The target was a bacterial protein of the MmcQ/YjbR DNA-binding family: MSQDPGPPPPAIAATLARFIEAGLAYPEATLDHPWGHPSLKVRGKGFAFMHASAEGFSFSAKLPDSSGDALMLPFAQPTGYGLGRAGWITARFAPGEGIPEDLLLDWLDESYRAVAPKKLSKALPPRADA

The starting binder was this nanobody: EVQLVESGGGLVQPGGSLTLSCAASGSIFNIFAMAWYRQAPGKKRELVAEIWDSRNTNYMDSVKGRFTISRDNAKNSVYLQMNSLRAEDTAVYYCAAMVIDPSGEVSDHWGQGTLVTVSS

Predicted complex (target, then binder):
């Protein structure tokens, strides 16, 4: 039997559900669970990776436009260790820490547009406030 | 291509300790998660421990409190400290990594395994 840190607090679980719902609204988006954790994909390519547990919440996305600004934030760092990190950023939040959902929804949108085939991303409305 | 190389396996007495290491090398990659799996003869490969970032770990029940997974992102390495070893821990231990390439494709990578034998 696997051991994990326990289920996420209700607020984190609700935040995760909202991000999944938002991601699945994109054209041809699907939900997968690599290693048991939610990942949003389009045509086999991941555009968001999330982890939620009693120990907190993390959110990873590809940010070709925003990565420089994102790395100035105290909760953000390059995803894993990697040469040529192509703009992948992971945000991490402890239990009880405020999660800036509007910002992460902007990251989700940028990541989808960066990962999806141009045909699908061109079919989207222009980015809000862009 | 990502390559994973395990080390640190060997023969140890019950109650003893071993540290397994796994180093990832190869072309440009982003490693989201790393894990240790094990497979005893005639059994299915099973997850022993996984680590996503420095704080998000998961362990199988039978090793919790005895095994500790840790990760050194600067060295692209993962470690498994195994204490209070039991005969039932005898297995080939495999390092695994979940990698995202620059195009956004996800792939799982596996090492060749290192044998741990717990026997008097």
């Amino acid at each position: 039997m696997s051991q994990d840190p326990g289920p996420p607090p209700p607020a984190i679980a609700a935040t995760l559900a909202r991000f999944i719902e938002a991601g699945l609204a994109y054209p041809e988006a699907t939900l997968d669970h690599p290693w048991g954790h939610p990942s949003l994909k389009v045509r086999g390519k991941g555009f968001a990776f999330m982890h939620a547990s009693a120990e907190g919440f993390s959110f990873s996305a590809k940010l070709p436009d925003s990565s420089g600004d994102a790395l100035m934030l105290p909760f953000a760092q390059p995803t894993g260790y990697g040469l040529g990190r192509a703009g992948w950023i992971t945000a991490r939040f402890a239990p009880g820490e405020g999660i800036p959902e509007d910002l992460l929804l902007d990251w989700l949108d940028e990541s989808y547009r960066a990962v999806a085939p141009k045909k699908l991303s061109k079919a989207l409305p222009p980015r809000a406030d862009a | 291509e990502v390559q994973l190389v395990e080390s640190g396996g060997g023969l140890v007495q019950p109650g003893g300790s071993l540290t397994l290491s796994c180093a990832a090398s190869g072309s440009i990659f982003n490693i989201f998660a790393m894990a240790w799996y094990r497979q005893a003869p005639g059994k299915k490969r099973e997850l022993v421990a996984e680590i996503w970032d420095s704080r998000n770990t998961n362990y199988m029940d039978s090793v919790k409190g005895r095994f500790t997974i840790s990760r050194d992102n600067a060295k692209n390495s993962v470690y498994l400290q195994m204490n209070s070893l039991r005969a039932e821990d005898t297995a080939v231990y495999y390092c695994a990594a979940m990698v995202i390439d620059p195009s956004g494709e996800v792939s799982d990578h596996w090492g060749q395994g290192t044998l741990v034998t717990v026997s008097s």

All structures and binding outcomes here were computed by a model, and none was measured in an experiment. Residues are numbered sequentially along each chain, not by an antibody scheme.

The site offered aromatic side chains on the target's strands (F49, H51, W88) and loops (W35, Y81), along with polar residues such as T79 and R92. At the start, the nanobody's CDR1 loop reached F49, T79 and W35, CDR2 met H51 and R92, and CDR3 lay against W35, F49 and W88.

## Trial 1: S54→T, N58→L, D108→I

Binder S54 grazed target R92, N58 hydrogen-bonded to the backbone of target D4, and D108 to target W35. With all three replaced, the design was far less likely to bind, by the model. No reliable pose emerged. Leucine and isoleucine cannot make those side-chain hydrogen bonds, which may explain the loss.

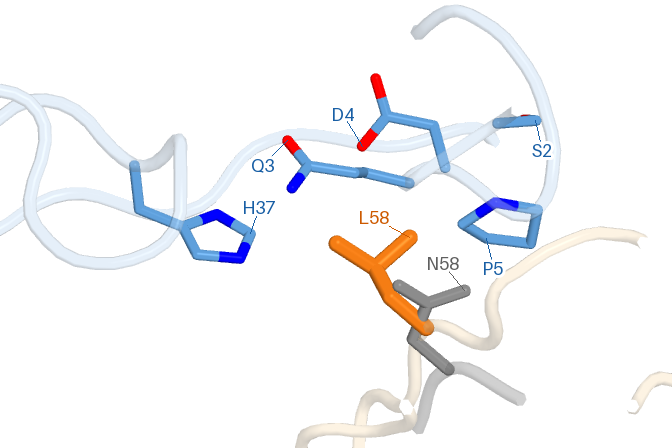
Binder N58→L near target Q3, D4 and P5, with the old side chain gray, the new one orange and target residues blue. Dashes in these pictures mark polar contacts in a single prediction; the text counts only contacts that most of the models share.

## Trial 2: I28→Q, N30→V, M98→F

Binder I28 rested on target L83, N30 skimmed the loop around target T79, and M98 lay against target P34 and W35. Predicted binding hardly changed, so the starting design stayed. Q28 only brushed target G84, while V30 settled against target T79 and F98 added target F49. Gains and losses may have cancelled.

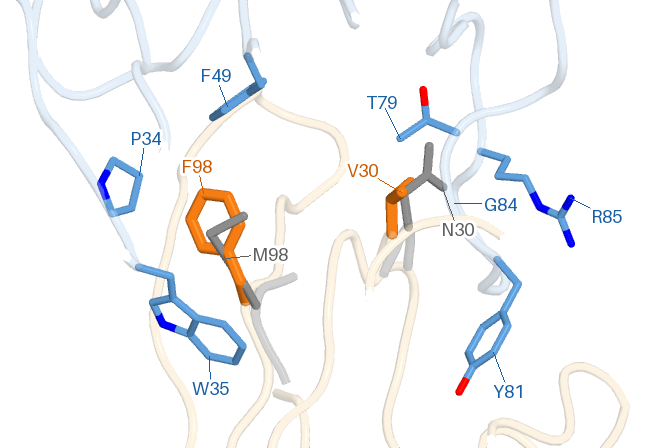
Binder N30→V and M98→F with target P34, W35, F49 and T79.

## Trial 3: F29→W, F32→Y, S54→M

Binder F32 sat among target F49, S60, T79 and W88, whereas F29 only brushed the target's Y81 loop and S54 its R92. This variant was predicted to bind more tightly and became the best design so far.

Y32 kept target F49 and T79, W29 grazed target L83, and M54 found no lasting partner. Elsewhere, binder R71 met target Y81, and the backbone of binder P102 hydrogen-bonded to target W88. A subtle reseating may have helped, but no single replacement could be credited.

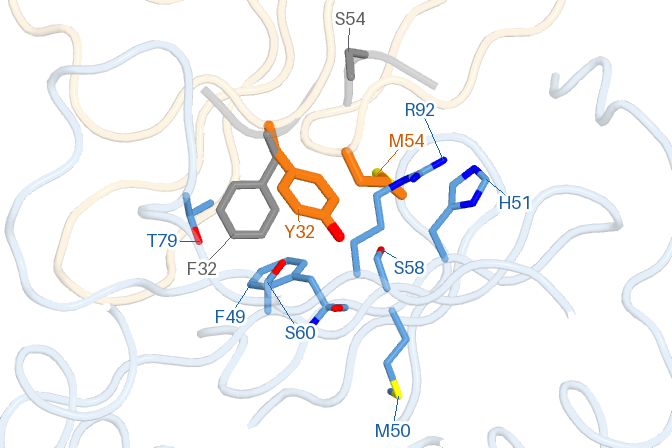
Binder F32→Y and S54→M with target F49, S60, T79 and R92.

## Trial 4: N30→D, A35→M, W52→Y

Binder N30 now touched target T79 and G84. Binder A35 and W52 both met target W35, with W52 also covering target H37 and H51. The replacements were predicted to destabilize the complex severely, leaving no dependable pose. Crowding around the target's tryptophan was one possible cause.

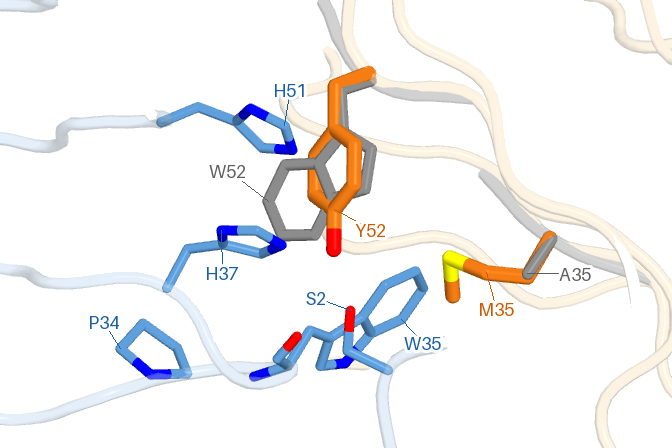
Binder W52→Y and A35→M, laid onto the earlier pose, near target W35, H37 and H51.

## Trial 5: N56→T, I100→V, S103→R

Binder N56 lightly touched the target around H51, I100 nestled against target F49 and W88, and S103 hydrogen-bonded to target K45. The model found the variant much less likely to bind and could not place it convincingly. Valine may have underfilled the aromatic patch, and arginine may have been repelled by K45.

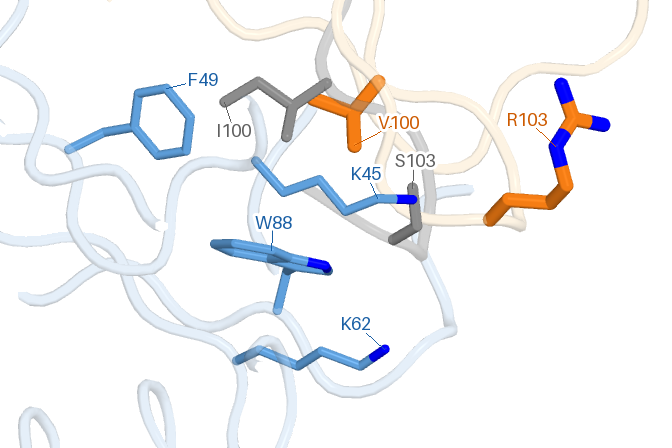
Binder S103→R and I100→V, laid onto the earlier pose, near target K45, F49 and W88.

## Trial 6: M54→S

Binder M54 had no steady contact with the target. Restoring serine was predicted to stabilize the complex, and this became the best design so far, with W29 and Y32 retained.

S54 sat against target R92. Nearby, binder N56 gained hydrogen bonds to target H51 and S53 and contact with target E55, though Y32 lost target T79. The small polar side chain probably let CDR2 settle closer.

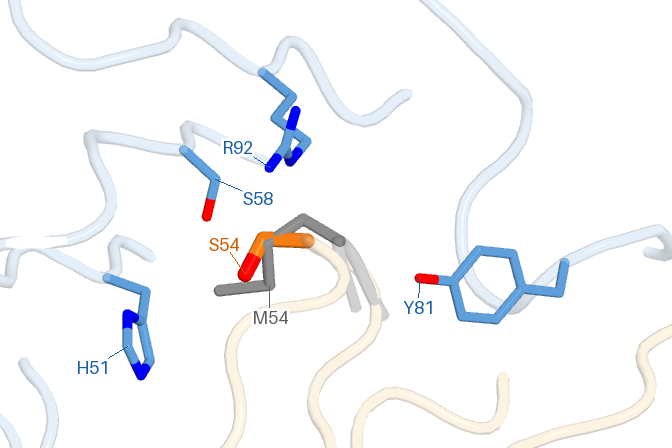
Binder M54→S with target H51, S58, Y81 and R92.

## Trial 7: W29→F, Y32→I, A33→V

Binder W29 leaned on target R85, Y32 on target F49, and A33 on target W35. Changing all three made binding far less likely, by the model, and the pose became uncertain. Losing the ring at 32 or adding bulk at 33 could each have spoiled the fit.

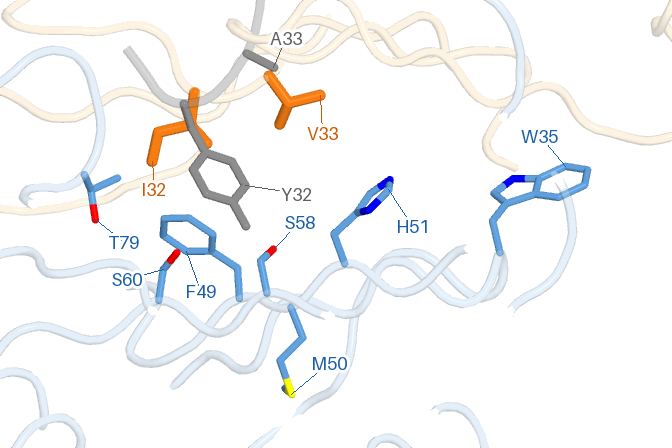
Binder Y32→I and A33→V with target W35, F49 and S60.

## Trial 8: I31→P

Binder I31 made only glancing contact with target G80. The proline variant was predicted to bind much more weakly.

P31 grazed target Y81. Binder N30 gained that tyrosine and I100 gained target L83, but W29 lost target R85, and both N30 and D53 lost target T79. Proline restricts the backbone, so it probably reshaped CDR1 and displaced its neighbours.

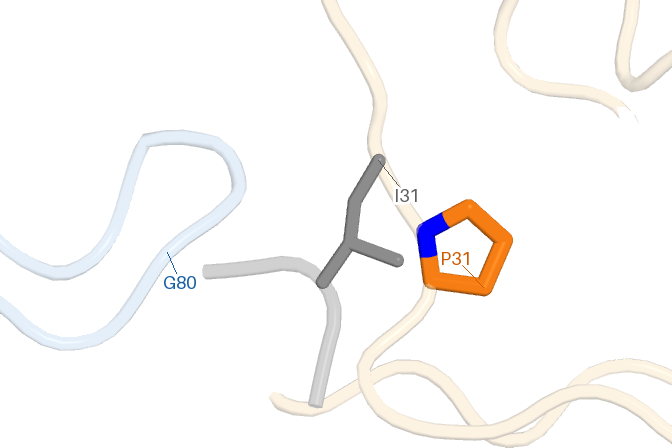
Binder I31→P beside target G80.

## Trial 9: R55→E

Binder R55 lay against target Y81 and R92, putting two positive charges close together. Reversing its charge was predicted to destabilize the complex greatly.

The glutamate merely brushed Y81, while binder N56 lost target S53 and E55, and N30 lost target T79. Arginine's long chain and flat tip apparently contributed more through packing than its charge cost.

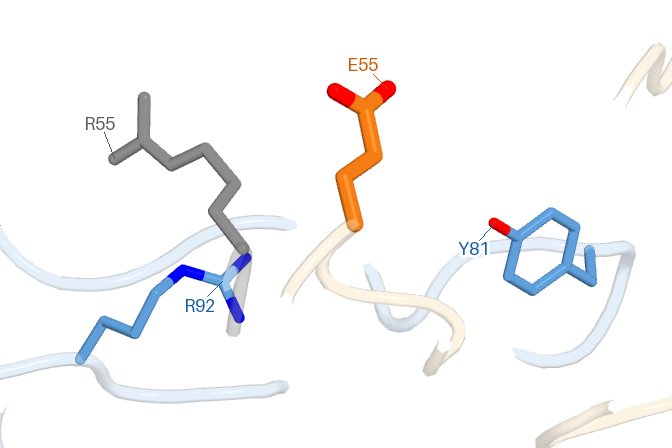
Binder R55→E with target Y81 and R92.

## Trial 10: N30→E, S54→V, R55→E

Binder N30 touched target T79 and hydrogen-bonded to the backbone of target R85, while S54 and R55 both met target R92. By the model, this combination was far less likely to bind. It gave no trustworthy pose. R55→E had already fared badly alone, so the effects of the other two remained unclear.

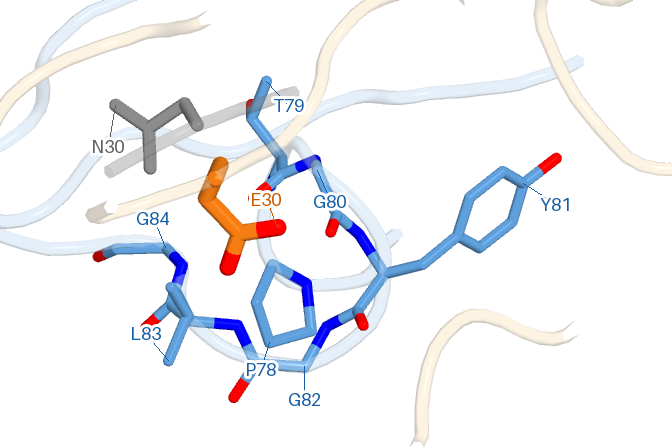
Binder N30→E, laid onto the earlier pose, beside the target's P78 to G84 stretch.

## Trial 11: A33→Y

The methyl group of binder A33 sat against target W35. With tyrosine there, the nanobody was predicted to bind far more weakly and had no clear placement. There was probably no room for a ring so close to the tryptophan.

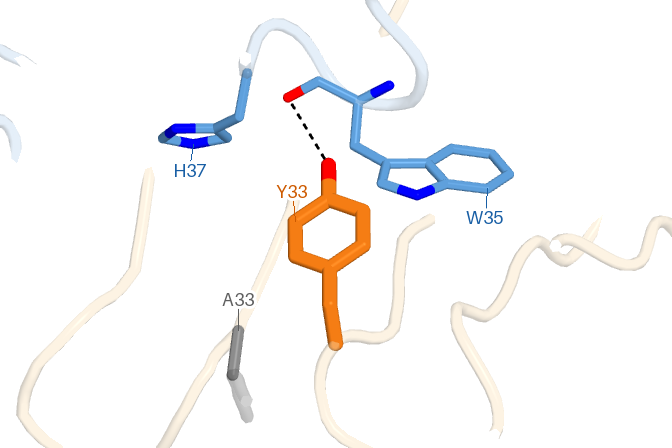
Binder A33→Y with target W35 and H37.

## Trial 12: Y32→R

Binder Y32 rested against target F49. Arginine made the design much less likely to bind, by the model, and no firm pose remained. A flexible, charged side chain was presumably a poor substitute for a ring on this aromatic surface.

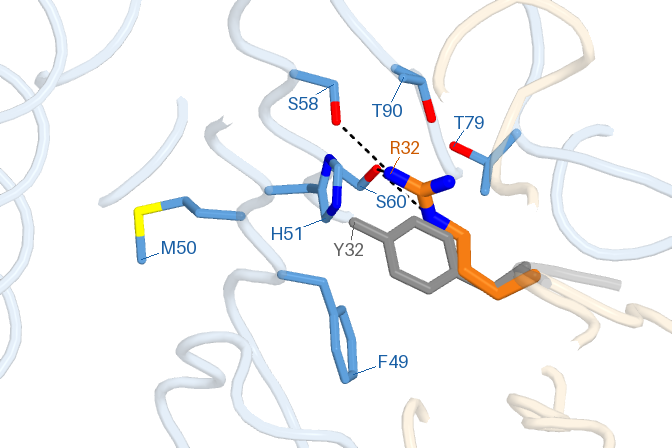
Binder Y32→R with target F49, S60 and T79.

## Trial 13: D53→G

Binder D53 contacted target T79 and T90, hydrogen-bonding to T90 and to the backbone of target G80. Removing its side chain was predicted to destabilize the complex sharply. The model could not settle on a pose, plausibly because glycine both removed a polar anchor and loosened CDR2.

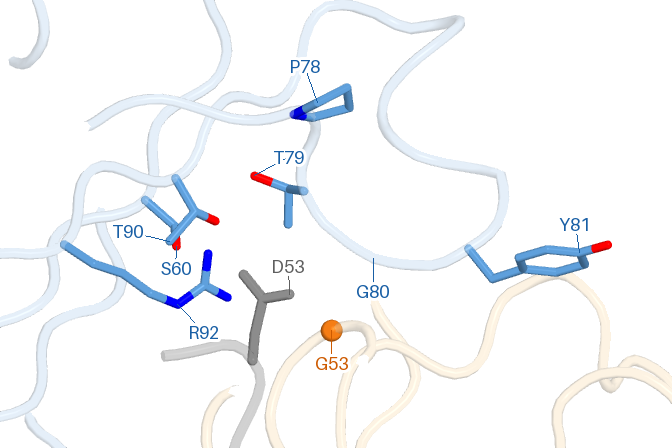
Binder D53→G with target T79, G80 and T90.

## Trial 14: S54→L

Binder S54 lay against target R92. The leucine variant was predicted to bind more weakly, though the drop was not drastic.

L54 still met R92, and binder Y32 gained target T79 and a hydrogen bond to target S60. However, D53 lost target T79 and G80, and W29 lost target R85. As with methionine, a larger side chain here seemed to disturb its neighbours.

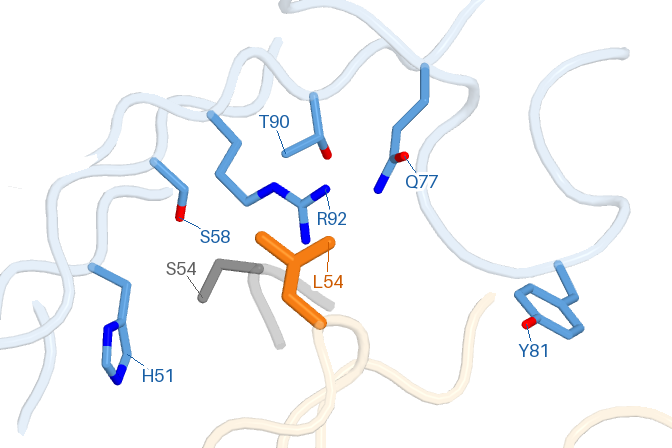
Binder S54→L with target Y81, T90 and R92.

## Trial 15: N30→G, D53→M, S103→T

Binder N30 and D53 both touched target T79 and made hydrogen bonds nearby, while S103 rested on target K45. Together, the replacements were predicted to make the nanobody bind much more weakly.

G30 only skimmed target L83. M53 lay on target T79 and G80, with a backbone hydrogen bond to target Q77, and T103 hydrogen-bonded to K45. Binder Y32 gained hydrogen bonds too, but R55, N56 and N73 lost contacts. The new interactions probably could not make up for the original polar anchors.

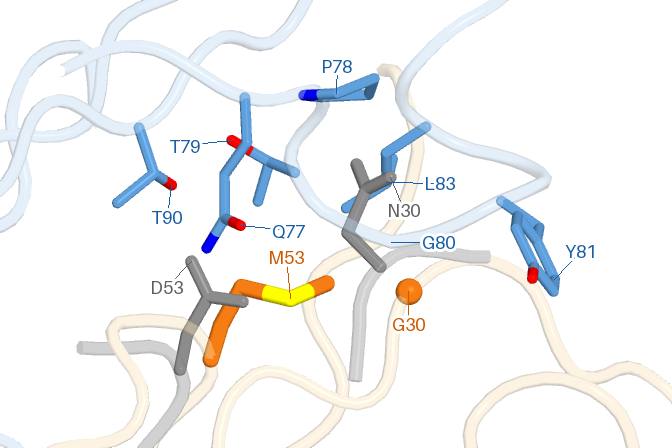
Binder D53→M and N30→G with target Q77, T79, G80 and L83.

## What this target wants from a binder

The best design overall came from trial 6: EVQLVESGGGLVQPGGSLTLSCAASGSIWNIYAMAWYRQAPGKKRELVAEIWDSRNTNYMDSVKGRFTISRDNAKNSVYLQMNSLRAEDTAVYYCAAMVIDPSGEVSDHWGQGTLVTVSS

It differed from the start only by F29→W and F32→Y, whose contributions were never separated. It was predicted to bind much more tightly than the starting nanobody, although confidence in its modelled interface was only moderate.

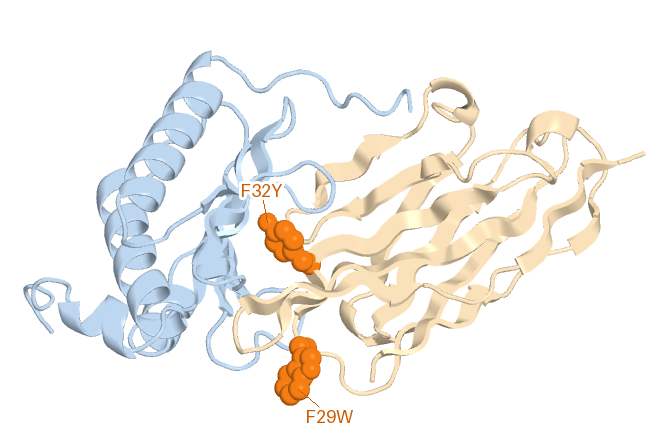
The final complex, with the target pale blue, the binder pale orange and side chains that differ from the start as orange spheres.

The predictions favored an aromatic ring at binder position 32 against target F49, with tyrosine there accompanied by tryptophan at 29 against target R85. Target W35 was surrounded by binder A33, A35, W52, A96, M98 and D108, while binder I100 covered target F49 and W88. Of those, only A33 was tested alone, and there the small side chain was preferred.

In CDR2, the predictions favored aspartate at 53 for hydrogen bonds to target G80 and T90, a small serine at 54, and arginine at 55 against target Y81 and R92. They argued against proline at binder position 31, arginine at 32, bulk at 33 or 54, and removing the aspartate at 53. They also disfavored glutamate at 55, however attractive that charge might look beside the target's arginine.